The target was a YCII-related domain-containing protein from Actinomycetes.

Target sequence: MPKYLVLFNQEWVPELTDDDVEAARQRTGPLIAEMEAAGVLICAGGLDDSPAVSVDATTGTPVFTDGPYAETKEHLGGFTAIDVPDLDAARYWGGRIAVACGWPQEVRRFQ

Starting minibinder sequence: SRFDDRMSPDELIQFYQSTANLLFEMLQELKSSDPEAFARLRDDLQGFIDILRRLMRKFGLEDDEESRDVYDELQRRLDALDQ

A model of the two together, with the target as the first chain:
């Protein structure tokens, strides 16, 4: 089956109260379990606020720099990789994740 | 750091409206084909709409008639699913 990445950037998350964040956690845990039981979950994860490290080896030797790659203003916040029959199924699960979290998600297909 | 690239309050309300409307269409099919998934999604949608209400309060939009109309319609559609 095709694979999709459901993702969000940190900048898409509104300023939620601690209660709203906890409620989102209470919804997302059971949703992840439901996705596992349905056989659609590949993996999922949230990314913390640790500084990114960029690697550029285009000159043949790796160079590591602190921070995201210089041309981006948006920072990946989390993701859910799924294995589903088609885009309609990916939209359904992406919508479920967006509802459980309370902020937008983007659905992209793996090659 | 700053939320310079964050969605505006209007964009957030539109996100809630369009996302809920998409899932309302799918809920009609789930009600008969998978009642347990229907119940879980319905409960999650209630939580989602509750977050919209709290965000409207945070953004000072509780007195904005257009924003309240969006919230009221989403809640009405969710309630209608029990019929």
């Amino acid at each position: 089956m095709p694979k999709y990445l459901v993702l969000f950037n940190q900048e898409w998350v509104p300023e939620l109260t601690d209660d709203d964040v906890e409620a989102a956690r209470q919804r997302t845990g059971p949703l992840i379990a439901e996705m596992e039981a349905a056989g659609v979950l590949i993996c999922a994860g949230g990314l913390d606020d640790s500084p990114a490290v960029s690697v550029d080896a285009t000159t043949g030797t790796p160079v590591f720099t602190d921070g995201p790659y210089a041309e981006t203003k948006e920072h990946l916040g989390g993701f859910t990789a799924i294995d589903v029959p088609d885009l309609d199924a990916a939209r359904y699960w992406g919508g479920r994740i967006a509802v459980a979290c309370g902020w937008p998600q983007e659905v992209r297909r793996f090659q | 750091s700053r939320f310079d690239d964050r969605m505006s309050p209007d964009e957030l309300i539109q996100f809630y409206q369009s996302t809920a409307n998409l899932l309302f269409e799918m809920l009609q099919e789930l009600k008969s084909s998978d009642p347990e998934a229907f119940a879980r999604l319905r409960d999650d949608l209630q939580g989602f709409i509750d977050i919209l209400r709290r965000l409207m309060r945070k953004f000072g939009l509780e007195d904005d008639e257009e924003s309240r109309d969006v919230y009221d319609e989403l809640q009405r559609r969710l309630d209608a699913l029990d019929q």

All structures and effects on binding described here were computed, and none was measured.

## Variant 1: F3Y and M26L

Binder Phe3, in a loop, had no steady target contact, while Met26 in helix 1 lay against target Tyr92. F3Y and M26L, when placed in the starting sequence, shifted predicted binding very unfavorably. The complex could not be modelled reliably, so contacts offered no explanation.

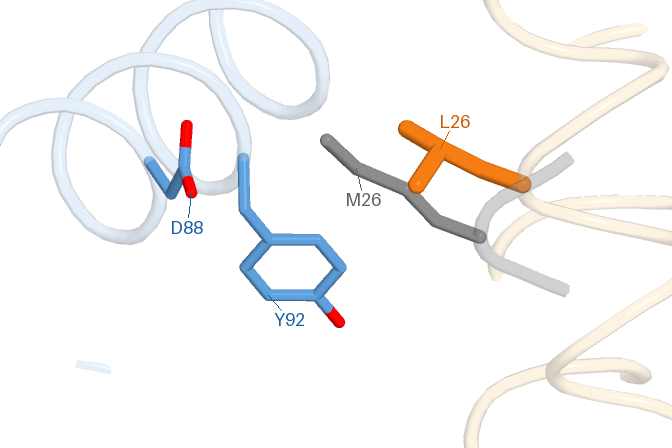
M26L is shown near target Asp88 and Tyr92, with the old side chain gray, the new one orange and target residues blue. Here and below, any dashes link polar atoms that lie close in one sampled model; a bond that most other predictions lack is treated as absent in the text.

## Variant 2: F15L and I51F

Binder Phe15 in helix 1 rested on target Ala98, Trp103 and Pro104, and Ile51 in helix 2 grazed target Leu16, Asp20, Arg27, Cys101 and Gly102. The predicted outcome of F15L with I51F was a large loss. No dependable pose emerged, and the effects of shrinking one side chain and enlarging the other could not be separated.

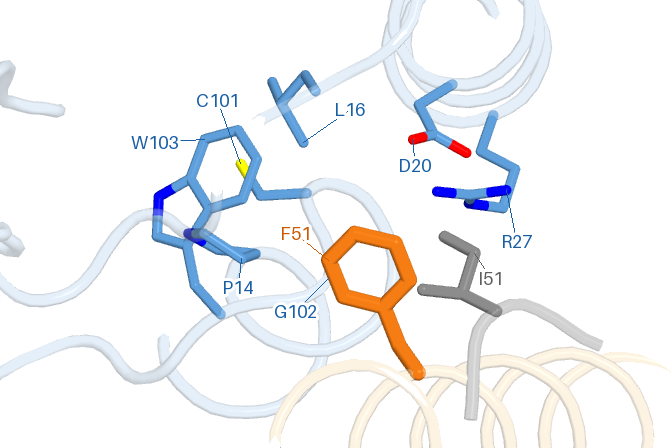
I51F is shown among target Leu16, Asp20, Arg27, Cys101 and Gly102.

## Variant 3: M26E and L55Y

Binder Met26 met target Tyr92, and Leu55 in helix 2 covered target Pro14 and Leu16. What the M26E and L55Y variant did to modelled binding was reduce it. Both new residues kept those partners, but binder Leu23 lost target Gly95. Added polarity may have suited these largely nonpolar surfaces poorly.

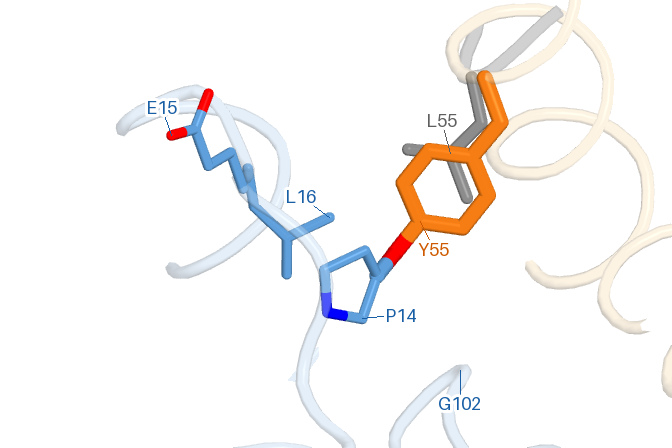
L55Y is shown beside target Pro14, Glu15 and Leu16.

## Variant 4: F48Y and I51F

Binder Phe48 in helix 2 sat against target Val99 and Gly102, a turn from the lightly engaged Ile51. F48Y and I51F likely made the binder much looser than the parent sequence, according to the prediction. Its placement was uncertain, although enlarging two neighbors could plausibly have crowded the surface around target Gly102.

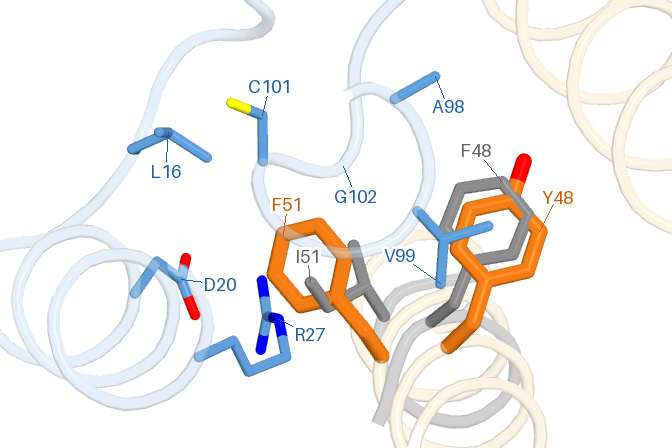
F48Y and I51F are shown near target Leu16, Val99 and Gly102.

## Variant 5: L12F and M26L

In helix 1, binder Leu12 contacted target Pro14, and Met26 contacted target Tyr92. L12F with M26L greatly weakened predicted binding, leaving no trustworthy pose. A second loss involving M26L cast suspicion on that change without isolating it.

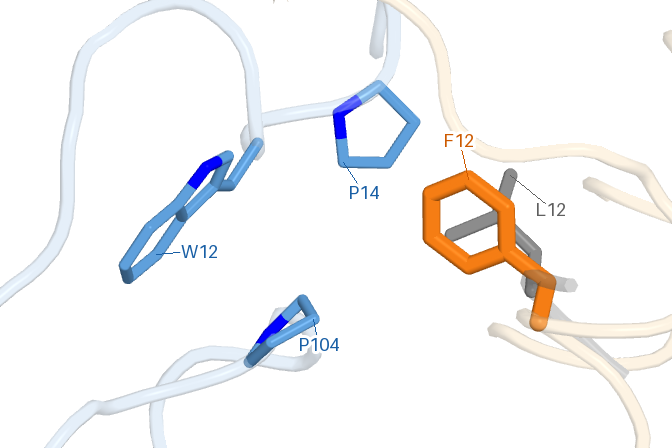
L12F is shown near target Trp12, Pro14 and Pro104.

## Variant 6: A37K

Binder Ala37 in helix 2 only brushed target Glu34. For A37K, the model expected binding to fall. The binder could not be positioned with confidence. Lysine might pair with glutamate, but its length, or its charge near target Arg96, may have been a greater liability.

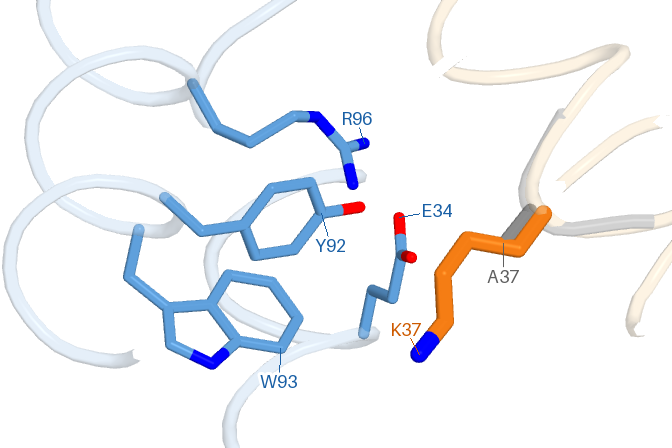
A37K, overlaid on the parent pose, is shown near target Glu34, Tyr92 and Arg96.

## Variant 7: Y16V and L22F

In helix 1, binder Tyr16 hydrogen-bonded to the backbone of target Gly102, and Leu22 skimmed target Arg91. Y16V and L22F, placed in the parent sequence, moved predicted binding sharply downward. No reliable complex resulted. Valine has no hydroxyl to offer Gly102, a possible cause, though L22F may also have contributed.

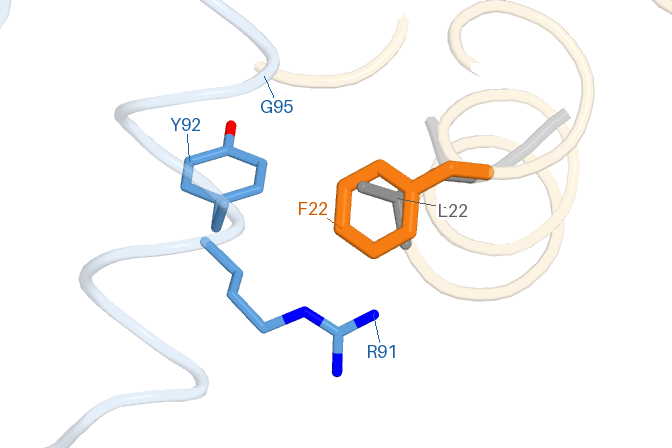
L22F is shown near target Arg91, Tyr92 and Gly95.

## Variant 8: L23V and F59Y

Binder Leu23 in helix 1 lay over target Gly95 and Val99, whereas Phe59 in helix 2 had no persistent partner. The computed outcome of L23V with F59Y was an improvement, and this variant became the parent sequence.

Val23 retained only target Val99, and Tyr59 lightly touched target Glu15. Binder Arg6, Phe15 and Met26 gained target Glu15, Gly102 and Arg96, respectively, while binder Phe15 lost target Ala98 and binder Leu45 lost target Val99. The shorter valine may have let helix 1 settle differently, but neither change was tested alone.

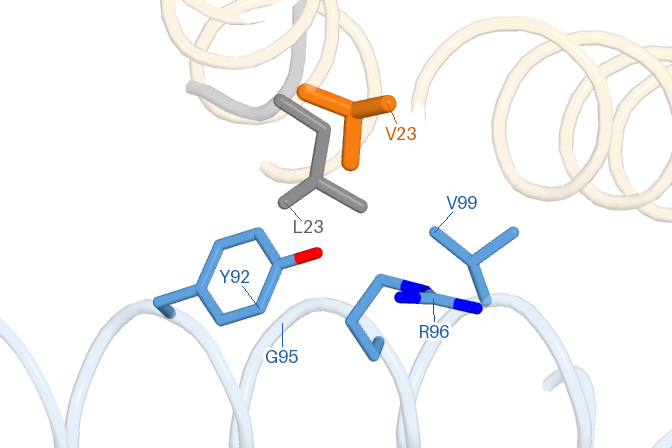
L23V is shown beside target Gly95, Arg96 and Val99.

## Variant 9: F3Y and S33T

Neither binder Phe3 nor Ser33 in helix 1 touched the target consistently. What F3Y and S33T did to predicted binding was improve it, and both were carried forward. Tyr3 now leaned on target Glu15, while Thr33 remained unengaged. The new loop contact was a plausible, unproven source of the gain, and it suggested that M26L had been the burden in variant 1.

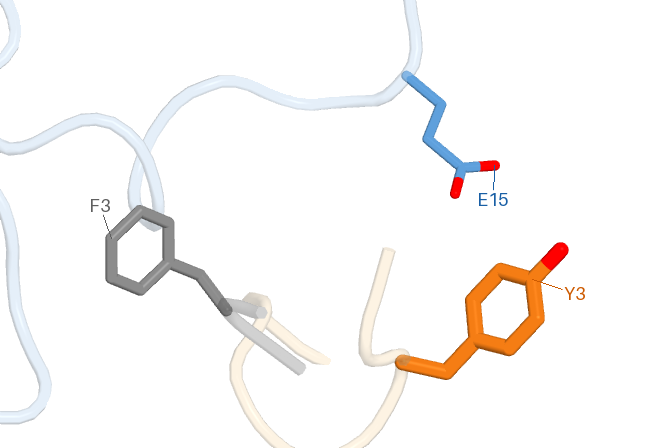
F3Y is shown near target Glu15, with the earlier binder overlaid on the variant's pose.

## Variant 10: L30I and L41T

Binder Leu30 in helix 1 adjoined target Tyr92, and Leu41 in helix 2 lay along target Arg96. L30I and L41T likely made a looser binder, as modelled. Ile30 scarcely reached Tyr92, and binder Met26 lost Arg96, although Thr41 kept that contact and added a hydrogen bond. Binder Leu45 and Lys58 also gained contacts, but these apparently did not offset the poorer packing around target Tyr92 and Arg96.

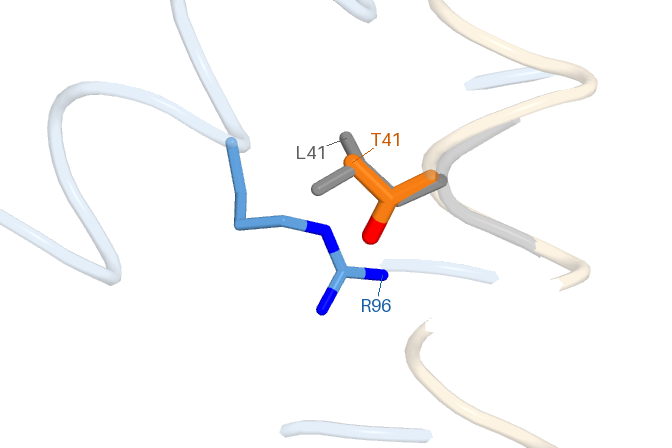
L41T is shown beside target Arg96.

## Variant 11: D4G

Binder Asp4, in the N-terminal loop, had no lasting target contact. D4G strengthened predicted binding and entered the parent sequence. Gly4 came just within reach of target Lys73 and Glu74, and binder Tyr3 gained contact with target Trp12. Glycine's flexibility may have let the loop bring these aromatic residues together, and removing a negative charge near target Glu74 may also have helped.

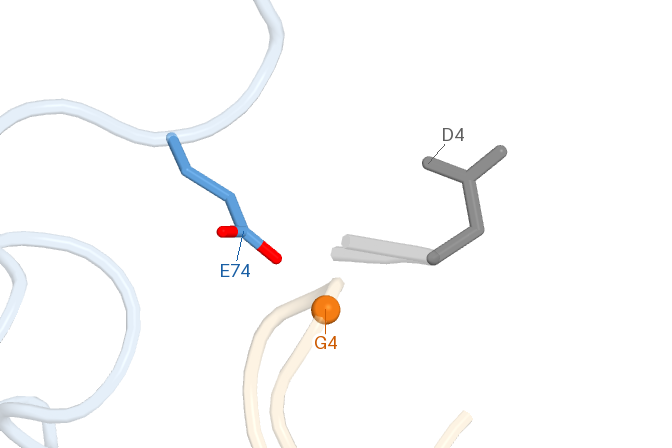
D4G is shown near target Glu74, with the earlier binder overlaid on the variant's pose.

## Variant 12: A37K and F48Y

Binder Ala37 lightly met target Glu34, Tyr92 and Arg96, and Phe48 covered target Val99 and Gly102. For A37K with F48Y, the model expected binding to fall steeply. Lys37 formed a salt bridge with Glu34, and Tyr48 extended to target Ala98 and Trp103, but the pose shifted. Binder Leu12 and Tyr16 found new partners, while Tyr3, Met7 and Phe15 lost target Trp12, Pro104 and Gly102, respectively. The larger side chains seemingly gained contacts at the expense of the overall fit.

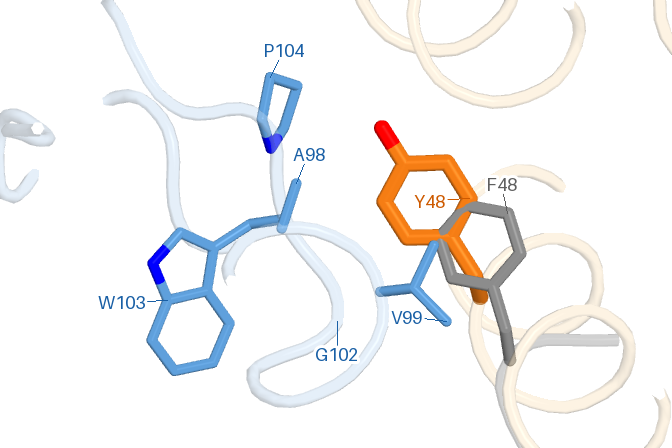
F48Y is shown among target Ala98, Val99, Gly102 and Trp103.

## Variant 13: L41Q and G47R

Binder Leu41 contacted target Arg96, and Gly47 in helix 2 only just reached target Arg27. L41Q and G47R, introduced into the parent sequence, shifted computed binding very unfavorably. Gln41 stayed on Arg96, while Arg47 formed a salt bridge with target Asp20 and pressed against target Ala23 and the like-charged Arg27. The binder moved, trading away contacts made by its Phe15, Val23 and Met26 for others. Bulk and repulsion at position 47 may have displaced it.

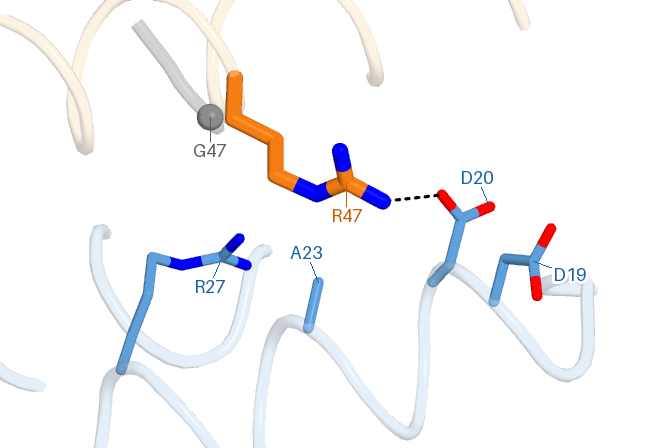
G47R is shown beside target Asp20, Ala23 and Arg27.

## Variant 14: I51F and L55I

Binder Ile51 made glancing contacts around target Leu16 and Gly102, and Leu55 spanned target Pro14 and Leu16. The predicted outcome of I51F with L55I was a large loss. Phe51 engaged Leu16 and Gly102 more fully, but Ile55 kept only Pro14. Binder Tyr3, Met26 and Arg54 lost packing against target Trp12, Arg96 and Asp20, respectively, suggesting that the disturbance spread across the interface.

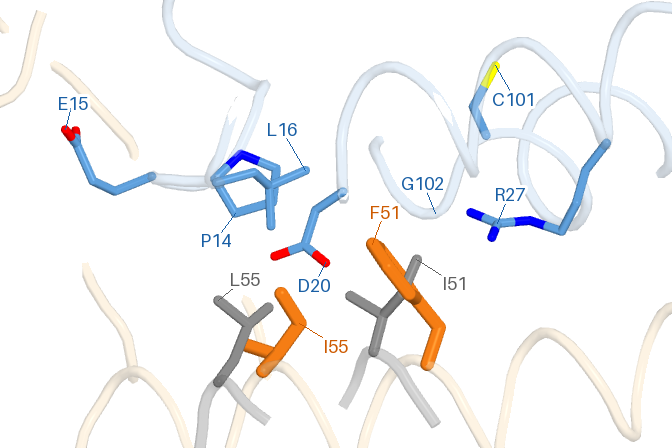
I51F and L55I are shown near target Pro14, Leu16 and Gly102.

## Variant 15: Y3F and M26I

Binder Tyr3 nestled against target Trp12 and Pro104, with its backbone hydrogen-bonded to Trp12, and Met26 bridged target Tyr92 and Arg96. What Y3F and M26I did to predicted binding was reduce it greatly. Phe3 disengaged, Ile26 reached only Tyr92, and binder Phe15, Arg40 and Arg54 also lost contacts. Tyrosine's hydroxyl and methionine's flexible reach may both have mattered.

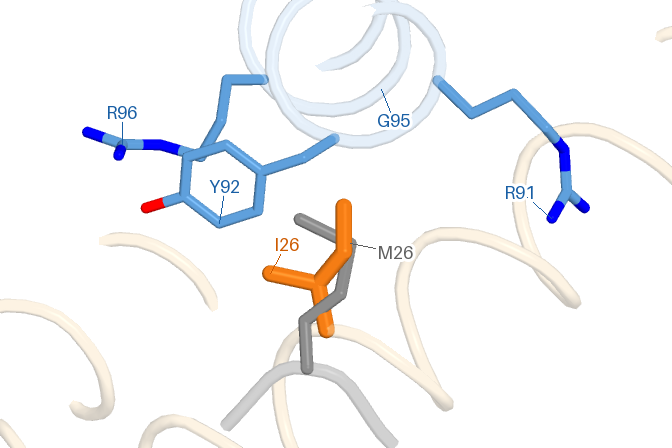
M26I is shown near target Tyr92 and Arg96.

## Variant 16: M7I and R40Y

Binder Met7, in the loop, touched target Pro104, and Arg40 in helix 2 formed a salt bridge with target Glu34, close to target Arg96. M7I and R40Y likely made the binder far looser in the model. Ile7 added target Trp12 and a backbone hydrogen bond with target Glu11. Tyr40 met target Pro30 and hydrogen-bonded to the backbone at target Arg27 and Leu31. The salt bridge disappeared, however, and binder Met26 and Leu30 lost target Arg96 and Tyr92, respectively, which may have outweighed the additions.

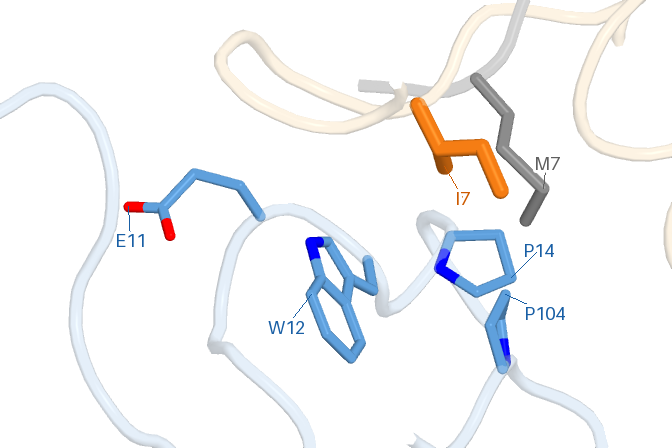
M7I is shown near target Glu11, Trp12 and Pro104.

## Variant 17: L55Q and Y59V

Binder Leu55 rested on target Pro14 and Leu16, and Tyr59 grazed target Glu15. L55Q with Y59V markedly weakened modelled binding. Gln55 exchanged its nonpolar contacts for a hydrogen bond to the Glu15 backbone, binder Lys58 likewise traded packing for a bond there, and Val59 had no steady partner. Polar bonds were probably poor compensation for uncovering a hydrophobic patch.

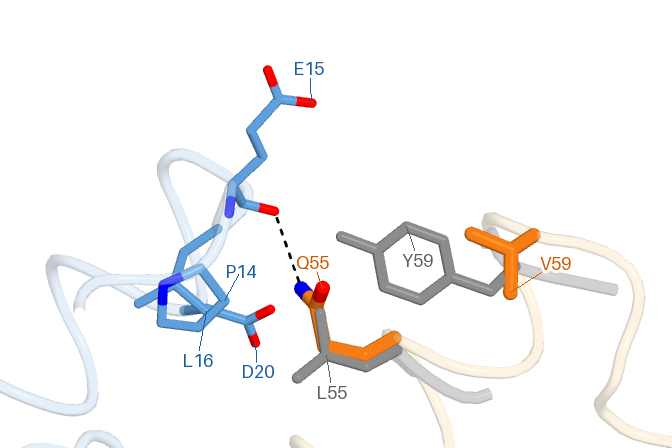
L55Q and Y59V are shown near target Pro14, Glu15 and Leu16.

## Variant 18: I51F

Binder Ile51 sat loosely among target Leu16, Asp20, Arg27, Cys101 and Gly102. For I51F alone, the model expected binding to drop sharply. Phe51 pressed on Leu16, Asp20 and Gly102, but binder Leu55 lost Leu16, and binder Lys58 exchanged its salt bridge with target Glu15 for a hydrogen bond to that residue's backbone. The ring appeared too large for the space, which could also account for the losses in variants 2, 4 and 14.

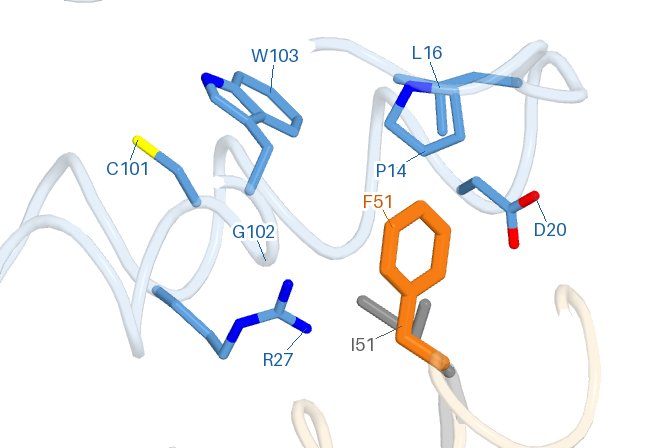
I51F is shown among target Leu16, Asp20, Cys101 and Gly102.

## Variant 19: V23L and R40L

Binder Val23 contacted target Val99, and Arg40 paired with target Glu34. V23L and R40L, when placed in the parent sequence, shifted predicted binding strongly for the worse. Leu23 regained target Gly95, binder Phe15 and Leu45 recovered their starting contacts, and binder Met26 lost target Arg96, reversing much of the rearrangement in variant 8. Leu40 touched target Pro30 but could not form a salt bridge. Either effect could have driven the loss.

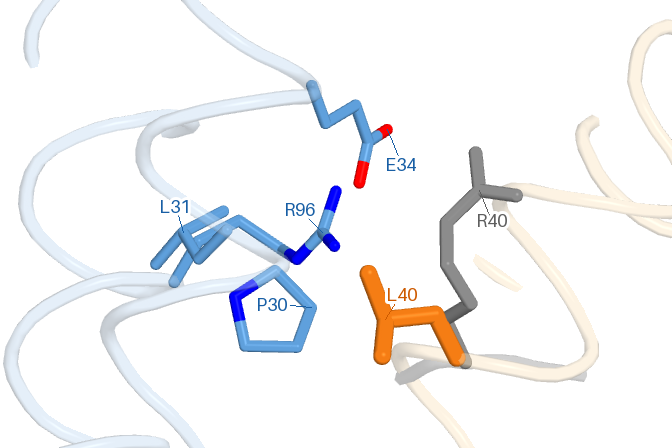
R40L is shown near target Pro30, Leu31, Glu34 and Arg96.

## The resulting design

The best design overall was variant 11, which carried F3Y, D4G, L23V, S33T and F59Y. Its interface was modelled with confidence, and its predicted binding was far better than that of the starting sequence.

Final sequence: SRYGDRMSPDELIQFYQSTANLVFEMLQELKSTDPEAFARLRDDLQGFIDILRRLMRKYGLEDDEESRDVYDELQRRLDALDQ

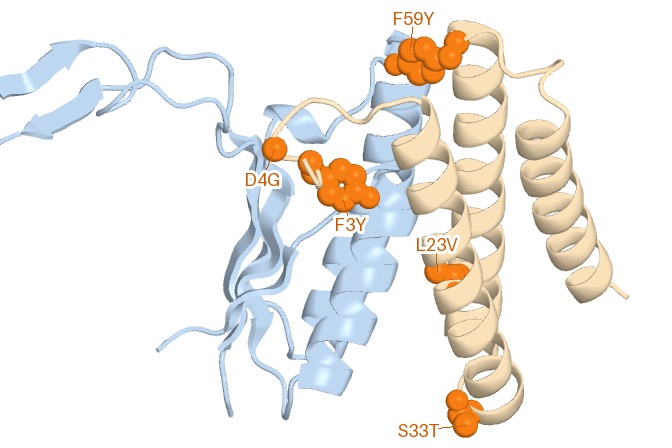
The whole complex is shown with the target pale blue, the binder pale orange and the changed side chains as orange spheres.

## What the predictions favored

The predictions favored a largely hydrophobic binding face with polar anchors, though paired changes left most individual assignments tentative. In the binder's loop, Tyr3 followed by a flexible Gly4 suited target Trp12, with Met7 on target Pro104. Helix 1 supplied Leu12 for target Pro14, aromatic Phe15 for target Gly102, Trp103 and Pro104, and Tyr16 for a hydrogen bond to Gly102. It continued with compact Val23 against target Val99, long, unbranched Met26 across target Tyr92 and Arg96, and Leu30 on Tyr92.

On helix 2, the preferred side chains were nonpolar: Leu41 along target Arg96, Phe48 over target Val99 and Gly102, and Leu55 on target Pro14 and Leu16. Binder Asp44 lay against target Arg27, while binder Arg40, Arg54 and Lys58 supplied positive charges for target Glu34, Asp20 and Glu15, respectively.

The clearest changes to avoid were phenylalanine at binder position 51 and lysine at 37, each unfavorable alone. The predictions also argued against variants that put arginine at 47, replaced Met26 or Arg40, or made positions 41, 48 or 55 more polar. An added hydrogen bond or salt bridge did not improve predicted binding when it came at the cost of the surrounding packing.